The target is a CAP domain-containing protein from Hymenobacter.

Target sequence: MKFLPLLVLVLFSTLTQASAPALTATRAAWTDVRATSTLLQQLNSYRRRSGLPPLVLSETACRAARLQAAYNLTHHTHGHYHPQYATPRERLMAVGHHFEKASGFVSYGFENCVRFRGMRAKDLRSIEEQILRAYQQSPKHNAALLDPNPTKVGIATLYDGDELQNSIVFCI

Starting antibody Fv, numbered sequentially along each chain: VH: EVQLQQSGTVLARPGASVKMSCEASGYNLTSSKMHWVKQRPGQGLEWIGAIDLSDGRTSYIQKFKGKAKLTAVTSTTSVYMELSSLTNEDSAVYYCTLYVYELDGLYWGQGTLVTVSA VL: EIVLTQSPVTLSVTPGDSVSLSCRASRDVHVFLHWFQQTSHESPRLLIKYISELDSGIPSRFSGSGSGTDFTLSINSVETEDFGMYFCQQTLGSAYTFGGGTKLEIK

In silico complex, binder last:
């Protein structure tokens, strides 16, 4: 039985150093949809290497993740605070998520959040790997990635031209 | 690509029921919900409800609880909407629509016209 | 049951004019506010998602703004293909709603 603390902070104050220009190699521009797909694949590869089953993308969990990531981006803040929906479970309930029955009653939902600042559009080429690495390098966030209880995941990654906010919601 | 094909025009009498279909094809839809939207002639759009293609769970706006019933056959990605106790107010075009998160694309069926006349 | 109120009901303009369409929600819908266009008897087209994100293939003359309960769709230099109906939609929670629509018509 595991609840992650509500306070999951990843502080990235990044220098603007993306290096090589990526624009000439990419026909498909970065979008939050492509970021979700790429992150899901990378997360599930990481979980598989750790002996865990893959997580299934949930549309309602993605909306819950977007609720938090959008709040954080709009207010230029980070973490799990939301004035109306204080917890990932409340955000899942707000978007109409249906919780599957789970053994042990531990699967309400928990969340990883990360903020990157000083991001130029060309820096987004590898952003999914950077997001995953940032979580892996933080023991609390890494524990969330590798938690065996969730079966579903929601992902939102938002960018305003300078700041990028990611939220990953783990649930059943 | 992703396509939503709806069943044909329905003519019905007041008090009857009608069942219409929407079949989705062209992509893996395991994370998608099929939504239904009503539009009376010259009127705006009304959201009716949705059905989750993975498990068949439904949601409805209050006005359509007990009026509309959504069911799905996930092996064929076919969704059905049954409207009961028809009145003239039910005469409308009914659209099915589905958002595919992985493609960031919203897809609409061509609509099913239902005409209820005494 | 979140009510969306659109104004004006009808907006008459000449091609080349710039316009703004309003949508007011009965409660905070956060980012879950979207805009649709219906220019023919066919199904609606998504224009703007999540307040301000242009859907793929939508011309840059369209833009969305707002927060909380007050939202605006802007069309910079209306083109002849833009005349038709515009609807806002909220997708907070499990029950969605549409606004009543704004008709954009040629003067």
């Amino acid at each position: 039985m595991k609840f992650l603390p509500l306070l999951v902070l990843v502080l990235f104050s990044t220098l603007t150093q993306a290096s090589a220009p990526a624009l000439t190699a990419t026909r498909a521009a970065w979008t939050d949809v492509r970021a979700t797909s790429t992150l899901l694949q990378q997360l599930n590869s990481y979980r598989r290497r750790s002996g865990l089953p893959p997580l299934v993308l949930s549309e309602t969990a993605c909306r819950a993740a977007r609720l938090q990531a959008a709040y954080n981006l709009t207010h230029h803040t980070h973490g799990h605070y939301h004035p109306q929906y204080a917890t990932p479970r409340e955000r899942l309930m707000a978007v109409g998520h249906h919780f599957e029955k789970a053994s042990g009653f531990v699967s309400y939902g928990f969340e990883n959040c990360v903020r990157f600042r000083g991001m130029r559009a060309k820096d987004l080429r590898s952003i999914e790997e950077q997001i995953l690495r940032a979580y892996q390098q933080s023991p609390k966030h890494n524990a969330a990635l590798l938690d065996p209880n969730p079966t579903k995941v929601g992902i939102a990654t938002l960018y305003d031209g300078d700041e990028l906010q990611n939220s990953i919601v783990f649930c059943i | 690509e992703v396509q939503l094909q709806q069943s044909g025009t329905v003519l019905a009498r007041p008090g009857a029921s009608v069942k219409m279909s929407c079949e989705a094809s062209g992509y893996n839809l395991t994370s998608s919900k099929m939504h239904w939207v009503k539009q009376r002639p010259g009127q705006g759009l009304e959201w009716i409800g949705a059905i989750d293609l993975s498990d068949g769970r439904t949601s409805y706006i209050q006005k359509f609880k007990g009026k509309a019933k959504l069911t799905a056959v996930t092996s064929t990605t076919s969704v059905y909407m049954e409207l009961s106790s028809l009145t003239n107010e039910d005469s409308a075009v009914y659209y099915c629509t589905l958002y595919v998160y992985e493609l960031d694309g919203l897809y609409w069926g061509q609509g099913t016209l239902v005409t209820v006349s005494a | 049951e979140i009510v969306l109120t659109q104004s004006p009901v009808t907006l008459s303009v000449t091609p080349g004019d710039s316009v703004s369409l309003s949508c007011r929600a009965s409660r905070d819908v956060h980012v879950f506010l979207h805009w649709f266009q219906q220019t023919s008897h066919e199904s609606p087209r998504l224009l703007i998602k999540y307040i301000s994100e242009l859907d793929s293939g939508i011309p840059s003359r369209f833009s969305g703004s707002g927060s909380g309960t007050d939202f605006t769709l802007s069309i910079n230099s209306v083109e002849t293909e833009d005349f038709g109906m515009y609807f806002c939609q909220q997708t907070l929670g499990s029950a969605y709603t549409f606004g009543g629509g704004t008709k954009l018509e040629i003067k």

All structures here are computer models, and every effect on binding is predicted from their interfaces rather than measured.

## Trial 1

Valine in place of light-chain Leu92 and alanine in place of Gly93, both in CDR-L3, make predicted binding far weaker. The Gly93 backbone normally hydrogen-bonds to target Arg63 and Ala94, while Leu92 only grazes target Tyr85 and Ala94. The variant cannot be placed reliably. Both edits restrict backbone freedom, which may disturb those bonds. The starting design stays.

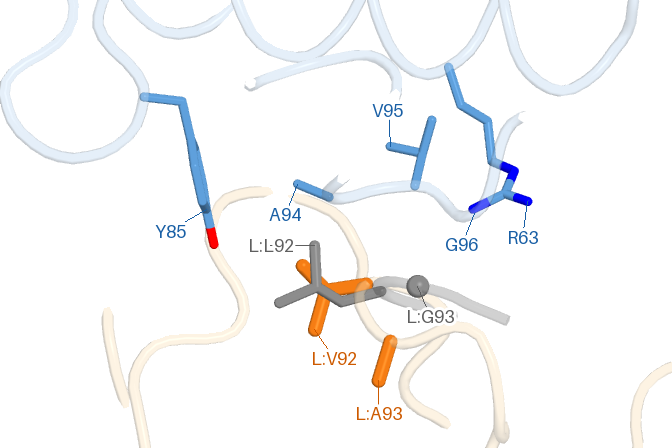
Light-chain Val92 and Ala93 are laid onto the earlier pose near target Arg63, Tyr85 and Ala94, with old side chains gray, new ones orange and target residues blue. In every panel, a dashed line is a polar contact in that particular model; the description keeps to bonds found in a majority of the models.

## Trial 2

With phenylalanine in place of heavy-chain Tyr101 (CDR-H3) and histidine in place of light-chain Tyr50 (CDR-L2), computed binding is about level. Phe101 keeps target Leu57 and Cys62 but loses Thr36 and, lacking a hydroxyl, the hydrogen bond to the target Ile155 backbone. His50 still lies against target Arg66 and adds Trp30. Gains and losses may cancel, and neither edit is kept.

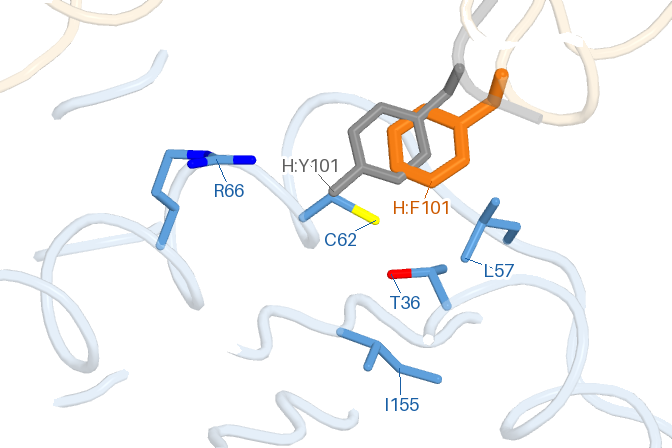
Phenylalanine replaces heavy-chain Tyr101 near target Thr36, Leu57, Cys62 and Ile155.

## Trial 3

Valine goes in place of both heavy-chain Asp104 (CDR-H3) and light-chain Leu92. The design ranks far lower and is dropped. Asp104 touches target Val33 in the starting design, so a hydrophobic replacement looks plausible, yet no dependable binding geometry emerges. Val92 also appears in trial 1, making it a suspect, though it is not tested alone.

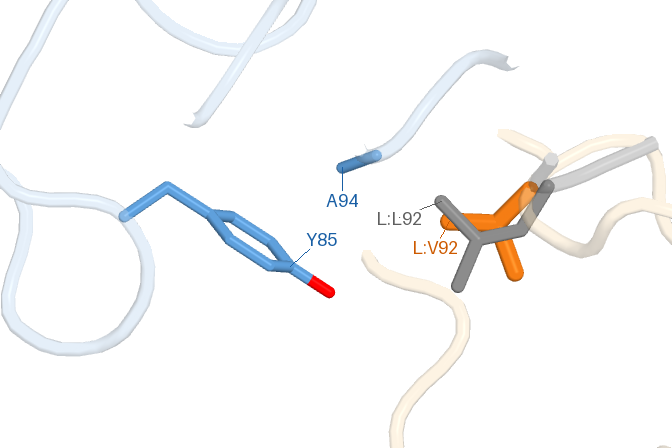
Valine replaces light-chain Leu92, overlaid on the earlier pose beside target Tyr85 and Ala94.

## Trial 4

Leucine in place of light-chain Ser52 (CDR-L2) and asparagine in place of Ser94 (CDR-L3) have a positive predicted effect. Ser52 has no lasting contact, whereas leucine reaches Ala28 and Ala29 in a target loop, a suitably nonpolar surface. Ser94 only brushes target Val95 and Gly96, but Asn94 rests on Gly96 and hydrogen-bonds to its backbone. Either edit could account for the gain, and both enter the best design so far.

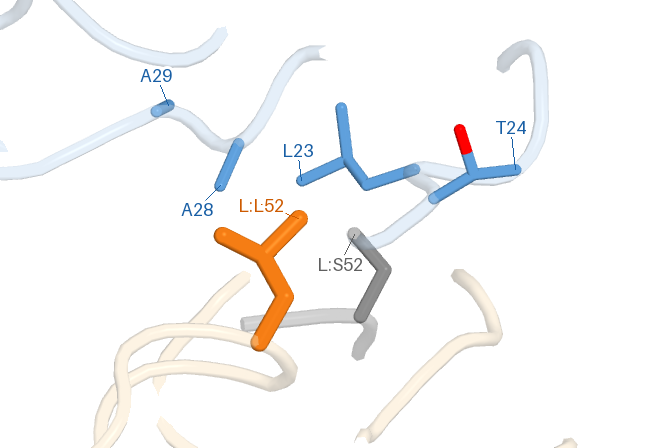
Leucine replaces light-chain Ser52 beside target Ala28 and Ala29.

## Trial 5

Computed binding goes down sharply with isoleucine in place of light-chain Leu52 and arginine in place of Leu92. Leu52 covers target Ala28 and Ala29, and the Leu92 backbone now hydrogen-bonds to target Arg63. The variant's position is too uncertain to read contacts. Another positive charge near Arg63 may be repelled, or isoleucine's branching may fit poorly. Both leucines stay.

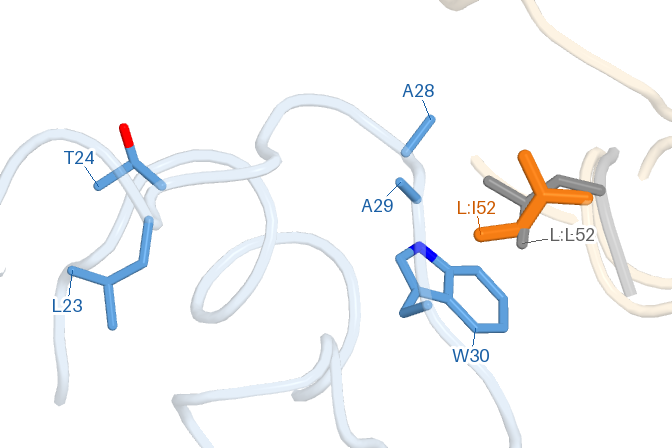
Isoleucine replaces light-chain Leu52 near target Ala28, Ala29 and Trp30.

## Trial 6

Leucine in place of both light-chain Ile51 (CDR-L2) and Tyr96 (CDR-L3) ranks far lower. Position 51 makes no consistent target contact with either residue, and Leu96 loses the tyrosine's marginal contact with target Glu59 and Arg63. The antibody shifts, moving heavy-chain Asp104 from target Val33 to Arg34. Such small direct losses hardly explain the result, so these residues may support the loops. The edits are discarded.

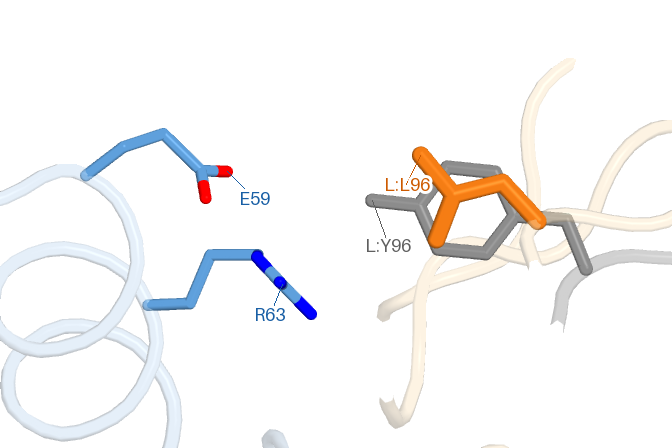
Leucine replaces light-chain Tyr96 near target Glu59 and Arg63.

## Trial 7

With threonine in place of heavy-chain Tyr101 and glutamine in place of light-chain His30 (CDR-L1), predicted binding is stronger. The smaller Thr101 trades target Thr36 and Cys62 for Leu57 and Glu59. Gln30 gives up target Leu67 and a hydrogen bond to Tyr85, but still leans on Tyr85 and hydrogen-bonds to Gln84 and now His82. Its flexible amide seems suited to this polar loop.

The antibody also resettles. Heavy-chain Lys33 leaves the like charge of target Arg63, light-chain Leu52 reaches target Trp30, and light-chain Gly93 regains its backbone bond to target Ala94. The edits' contributions cannot be separated, and both join the best design so far.

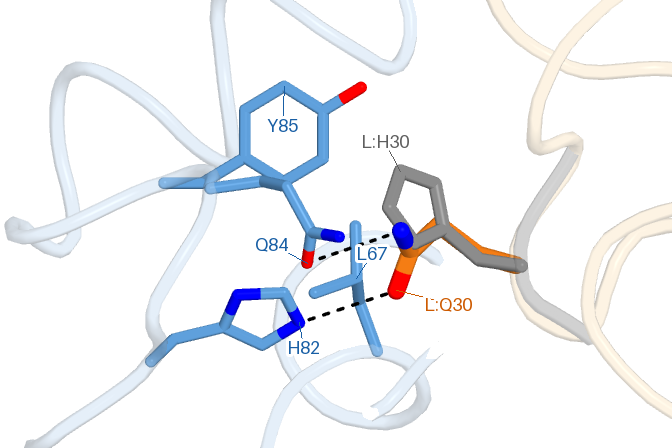
Glutamine replaces light-chain His30 among target Leu67, His82, Gln84 and Tyr85.

## Trial 8

The predicted effect of lysine in place of light-chain Tyr50 and tryptophan in place of Glu53, both in CDR-L2, is strongly negative. Tyr50 lies along target Arg66, with which Glu53 forms a salt bridge. The edits remove both partners and introduce a positive charge, which may be why the variant finds no convincing placement. Neither is kept.

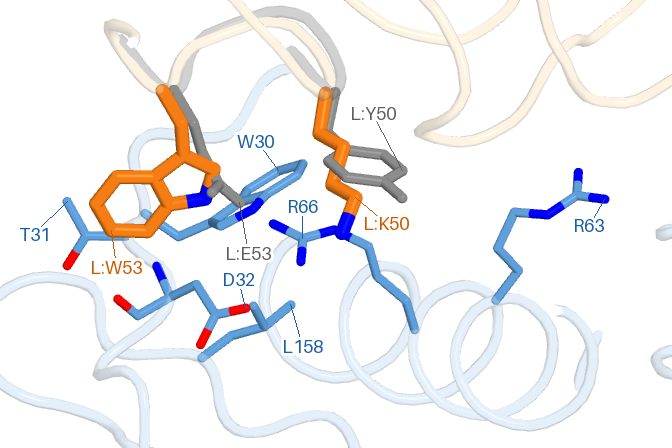
Light-chain Lys50 and Trp53 are superimposed on the earlier pose near target Trp30, Asp32 and Arg66.

## Trial 9

Tyrosine in place of both light-chain Leu52 and Gly93 makes computed binding go down. Tyr52 touches the same target residues as leucine: Ala28, Ala29 and Trp30. Tyr93 presses against target Ala94 but loses glycine's backbone hydrogen bond to it. That lost bond is the likelier cost, although the edits are not separated. The best design so far is unchanged.

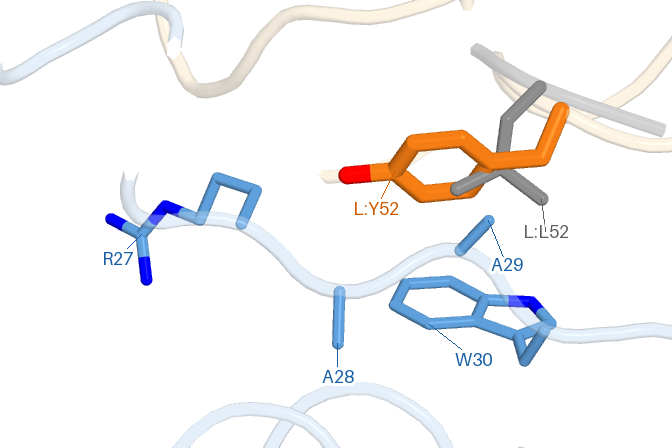
Tyrosine replaces light-chain Leu52 beside target Ala28, Ala29 and Trp30.

## Trial 10

Tryptophan in place of light-chain Phe32 (CDR-L1), together with phenylalanine in place of Leu52, ranks much lower. Phe32 nestles among helical target residues Arg63, Leu67 and Val95, and Leu52 covers target Ala28 to Trp30. No trustworthy complex results. Since position 52 accommodates a ring in trial 9, crowding by Trp32 seems more likely. Both edits are dropped.

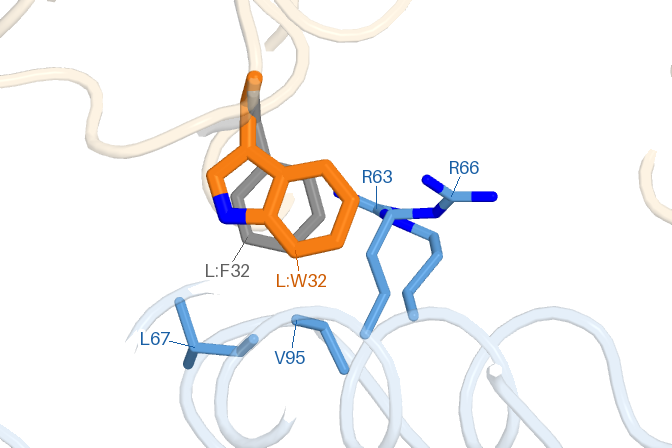
Tryptophan replaces light-chain Phe32 among target Arg63, Arg66, Leu67 and Val95.

## Trial 11

Predicted binding is much weaker with arginine in place of light-chain Tyr50 and alanine in place of Gly93. Arg50 still touches target Arg66, but now sets like charges together. The antibody moves, and the salt bridge from light-chain Glu53 to that arginine breaks. Ala93 loses the backbone bond to target Ala94. Repulsion and a stiffer loop could both contribute, and neither edit carries forward.

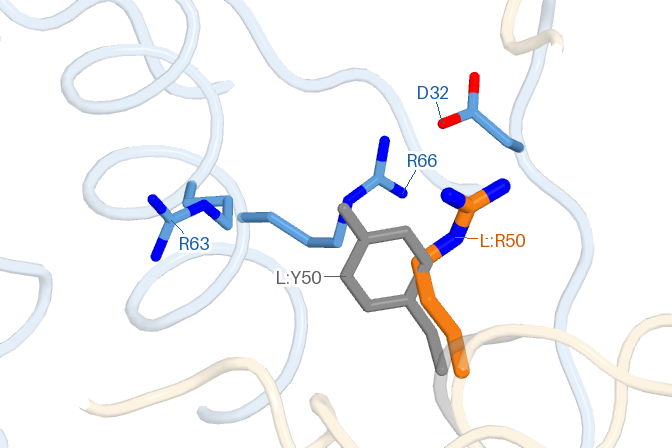
Arginine replaces light-chain Tyr50 near target Asp32, Arg63 and Arg66.

## Trial 12

Glutamine in place of light-chain Phe32 and leucine in place of Thr91 (CDR-L3) send computed binding steeply down. The model cannot settle on a complex. Glutamine is probably a poor substitute for the ring against target Arg63, Leu67 and Val95, while leucine might disturb the hydrogen bond from the Thr91 backbone to Arg63. The original residues stay.

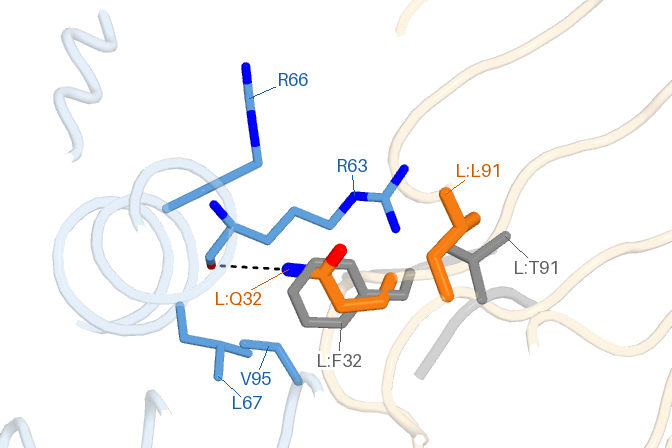
Glutamine replaces light-chain Phe32 and leucine replaces Thr91 near target Arg63, Leu67 and Val95.

## Trial 13

With isoleucine in place of light-chain Asp28 and leucine in place of Gln30, both in CDR-L1, the design ranks far lower. Asp28 hydrogen-bonds to target Gln84, and Gln30 to His82 and Gln84. Ile28 only skims Gln84, and Leu30 sits against target Leu67, Gln84 and Tyr85 in a shifted complex. Nonpolar contact apparently cannot replace those hydrogen bonds, and the pair is set aside.

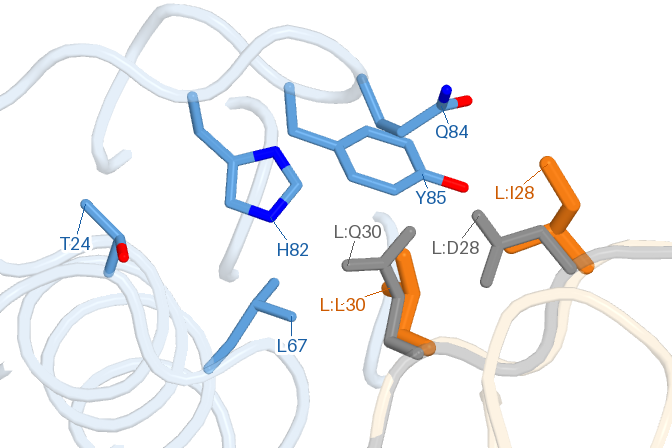
Light-chain Ile28 and Leu30 replace aspartate and glutamine near target His82, Gln84 and Tyr85.

## Trial 14

Phenylalanine in place of heavy-chain Tyr99 (CDR-H3) and isoleucine in place of light-chain Tyr50 have a large negative predicted effect. Phe99 loses the tyrosine's contact with target Glu59. Ile50 still touches target Arg66, but without a flat ring to lay against the charged group. The contacts only partly explain a drop this large. Both tyrosines remain.

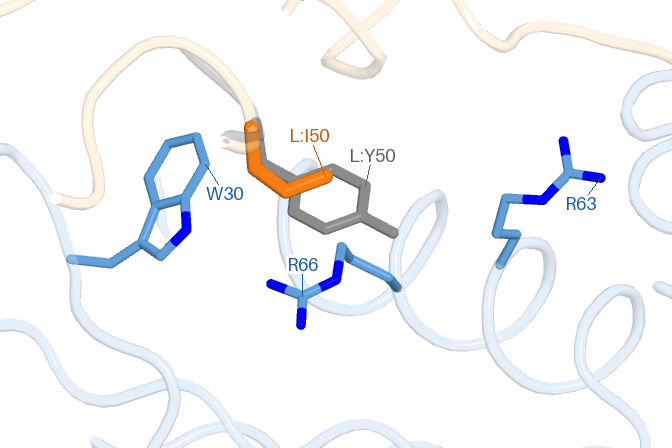
Isoleucine replaces light-chain Tyr50 near target Trp30, Arg63 and Arg66.

## Trial 15

Lysine in place of heavy-chain Asp55 (CDR-H2) and aspartate in place of light-chain Thr91 leave predicted binding essentially unchanged. Position 55 stays peripheral, grazing target Glu100 instead of His98. Asp91 keeps the backbone bond to target Arg63 and adds a salt bridge as the antibody shifts. The cost of taking a charge out of water may offset that attraction. Neither edit is adopted.

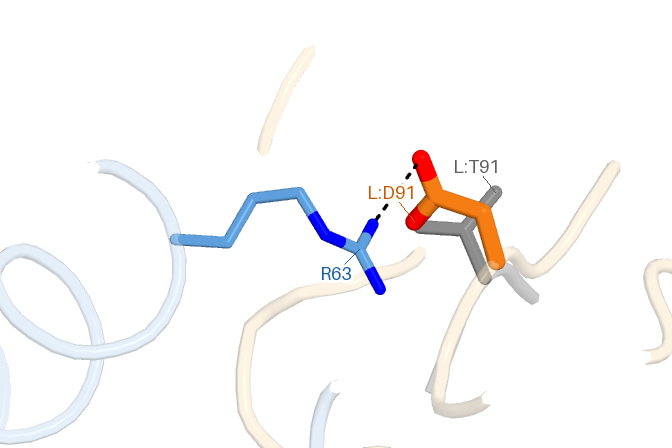
Aspartate replaces light-chain Thr91 beside target Arg63.

## Trial 16

The ranking hardly moves with serine in place of light-chain Asp28 and aspartate in place of Glu53. Ser28 loses the hydrogen bond to target Gln84, and light-chain Gln30 loses its bond to target His82. The shorter Asp53 swaps its salt bridge from target Arg66 to Arg34 and escapes the like charge of target Asp32. These changes may balance, suggesting that the lost bonds are replaceable. The best design so far stays.

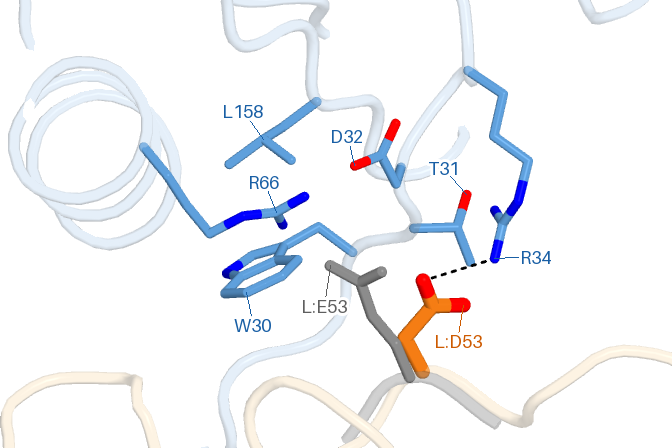
Aspartate replaces light-chain Glu53 near target Asp32, Arg34 and Arg66.

## Trial 17

Glycine in place of light-chain Val31 (CDR-L1) and proline in place of Asn94 make predicted binding far weaker. Gly31 loses target Trp30, and Pro94 loses target Gly96. As the antibody shifts, light-chain Asp28, Phe32 and Gly93 also let go of target Gln84, Val95 and Ala94, respectively. Loosening one loop and stiffening another may explain the spreading losses. The edits are not kept.

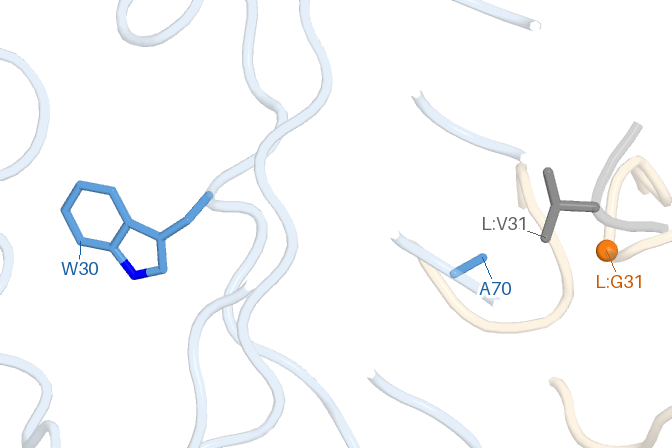
Glycine replaces light-chain Val31 near target Trp30 and Ala70.

## The final design

The best design overall comes from trial 7 and carries heavy-chain Thr101 and light-chain Gln30, Leu52 and Asn94. It ranks far higher than the start, with moderate confidence in its modelled interface.

Final sequence: VH: EVQLQQSGTVLARPGASVKMSCEASGYNLTSSKMHWVKQRPGQGLEWIGAIDLSDGRTSYIQKFKGKAKLTAVTSTTSVYMELSSLTNEDSAVYYCTLYVTELDGLYWGQGTLVTVSA VL: EIVLTQSPVTLSVTPGDSVSLSCRASRDVQVFLHWFQQTSHESPRLLIKYILELDSGIPSRFSGSGSGTDFTLSINSVETEDFGMYFCQQTLGNAYTFGGGTKLEIK

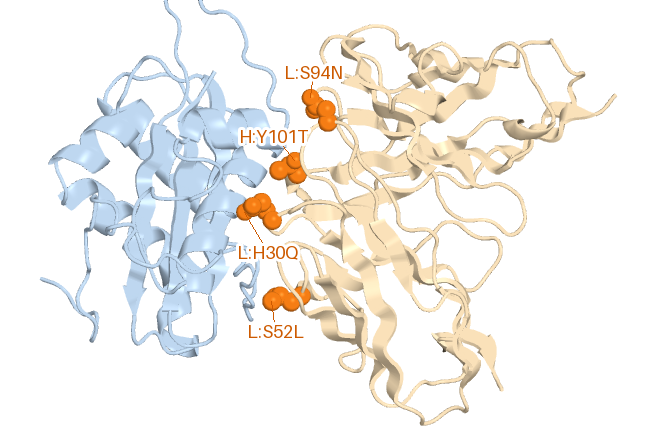
The final complex shows the target in pale blue, the binder in pale orange and the side chains that differ from the start as orange spheres.

## What the predictions favor

The light chain carries most of the interface. Because edits come in pairs, these preferences are inferences. At the target's helices, the predictions favor light-chain Phe32 against Arg63, Leu67 and Val95, and an aromatic ring at light-chain 50 against Arg66, with an acid at 53. They favor keeping light-chain Leu92 and Gly93, in a loop whose backbone bonds to target Arg63 and Ala94.

At the target's loops, they favor light-chain Leu52 and Val31 over the patch from Ala28 to Trp30, Gln30 for hydrogen bonds to His82 and Gln84, and Asn94 beside Gly96. On the heavy chain, the best design sets Thr101 and Tyr99 around target Leu57 and Glu59, while the untested Arg57 holds target His98.

The predictions argue against positive charges near target Arg63 and Arg66, nonpolar side chains facing target Gln84, a larger or polar replacement for light-chain Phe32, and edits that may reshape the light-chain loops, even where a residue makes little contact itself.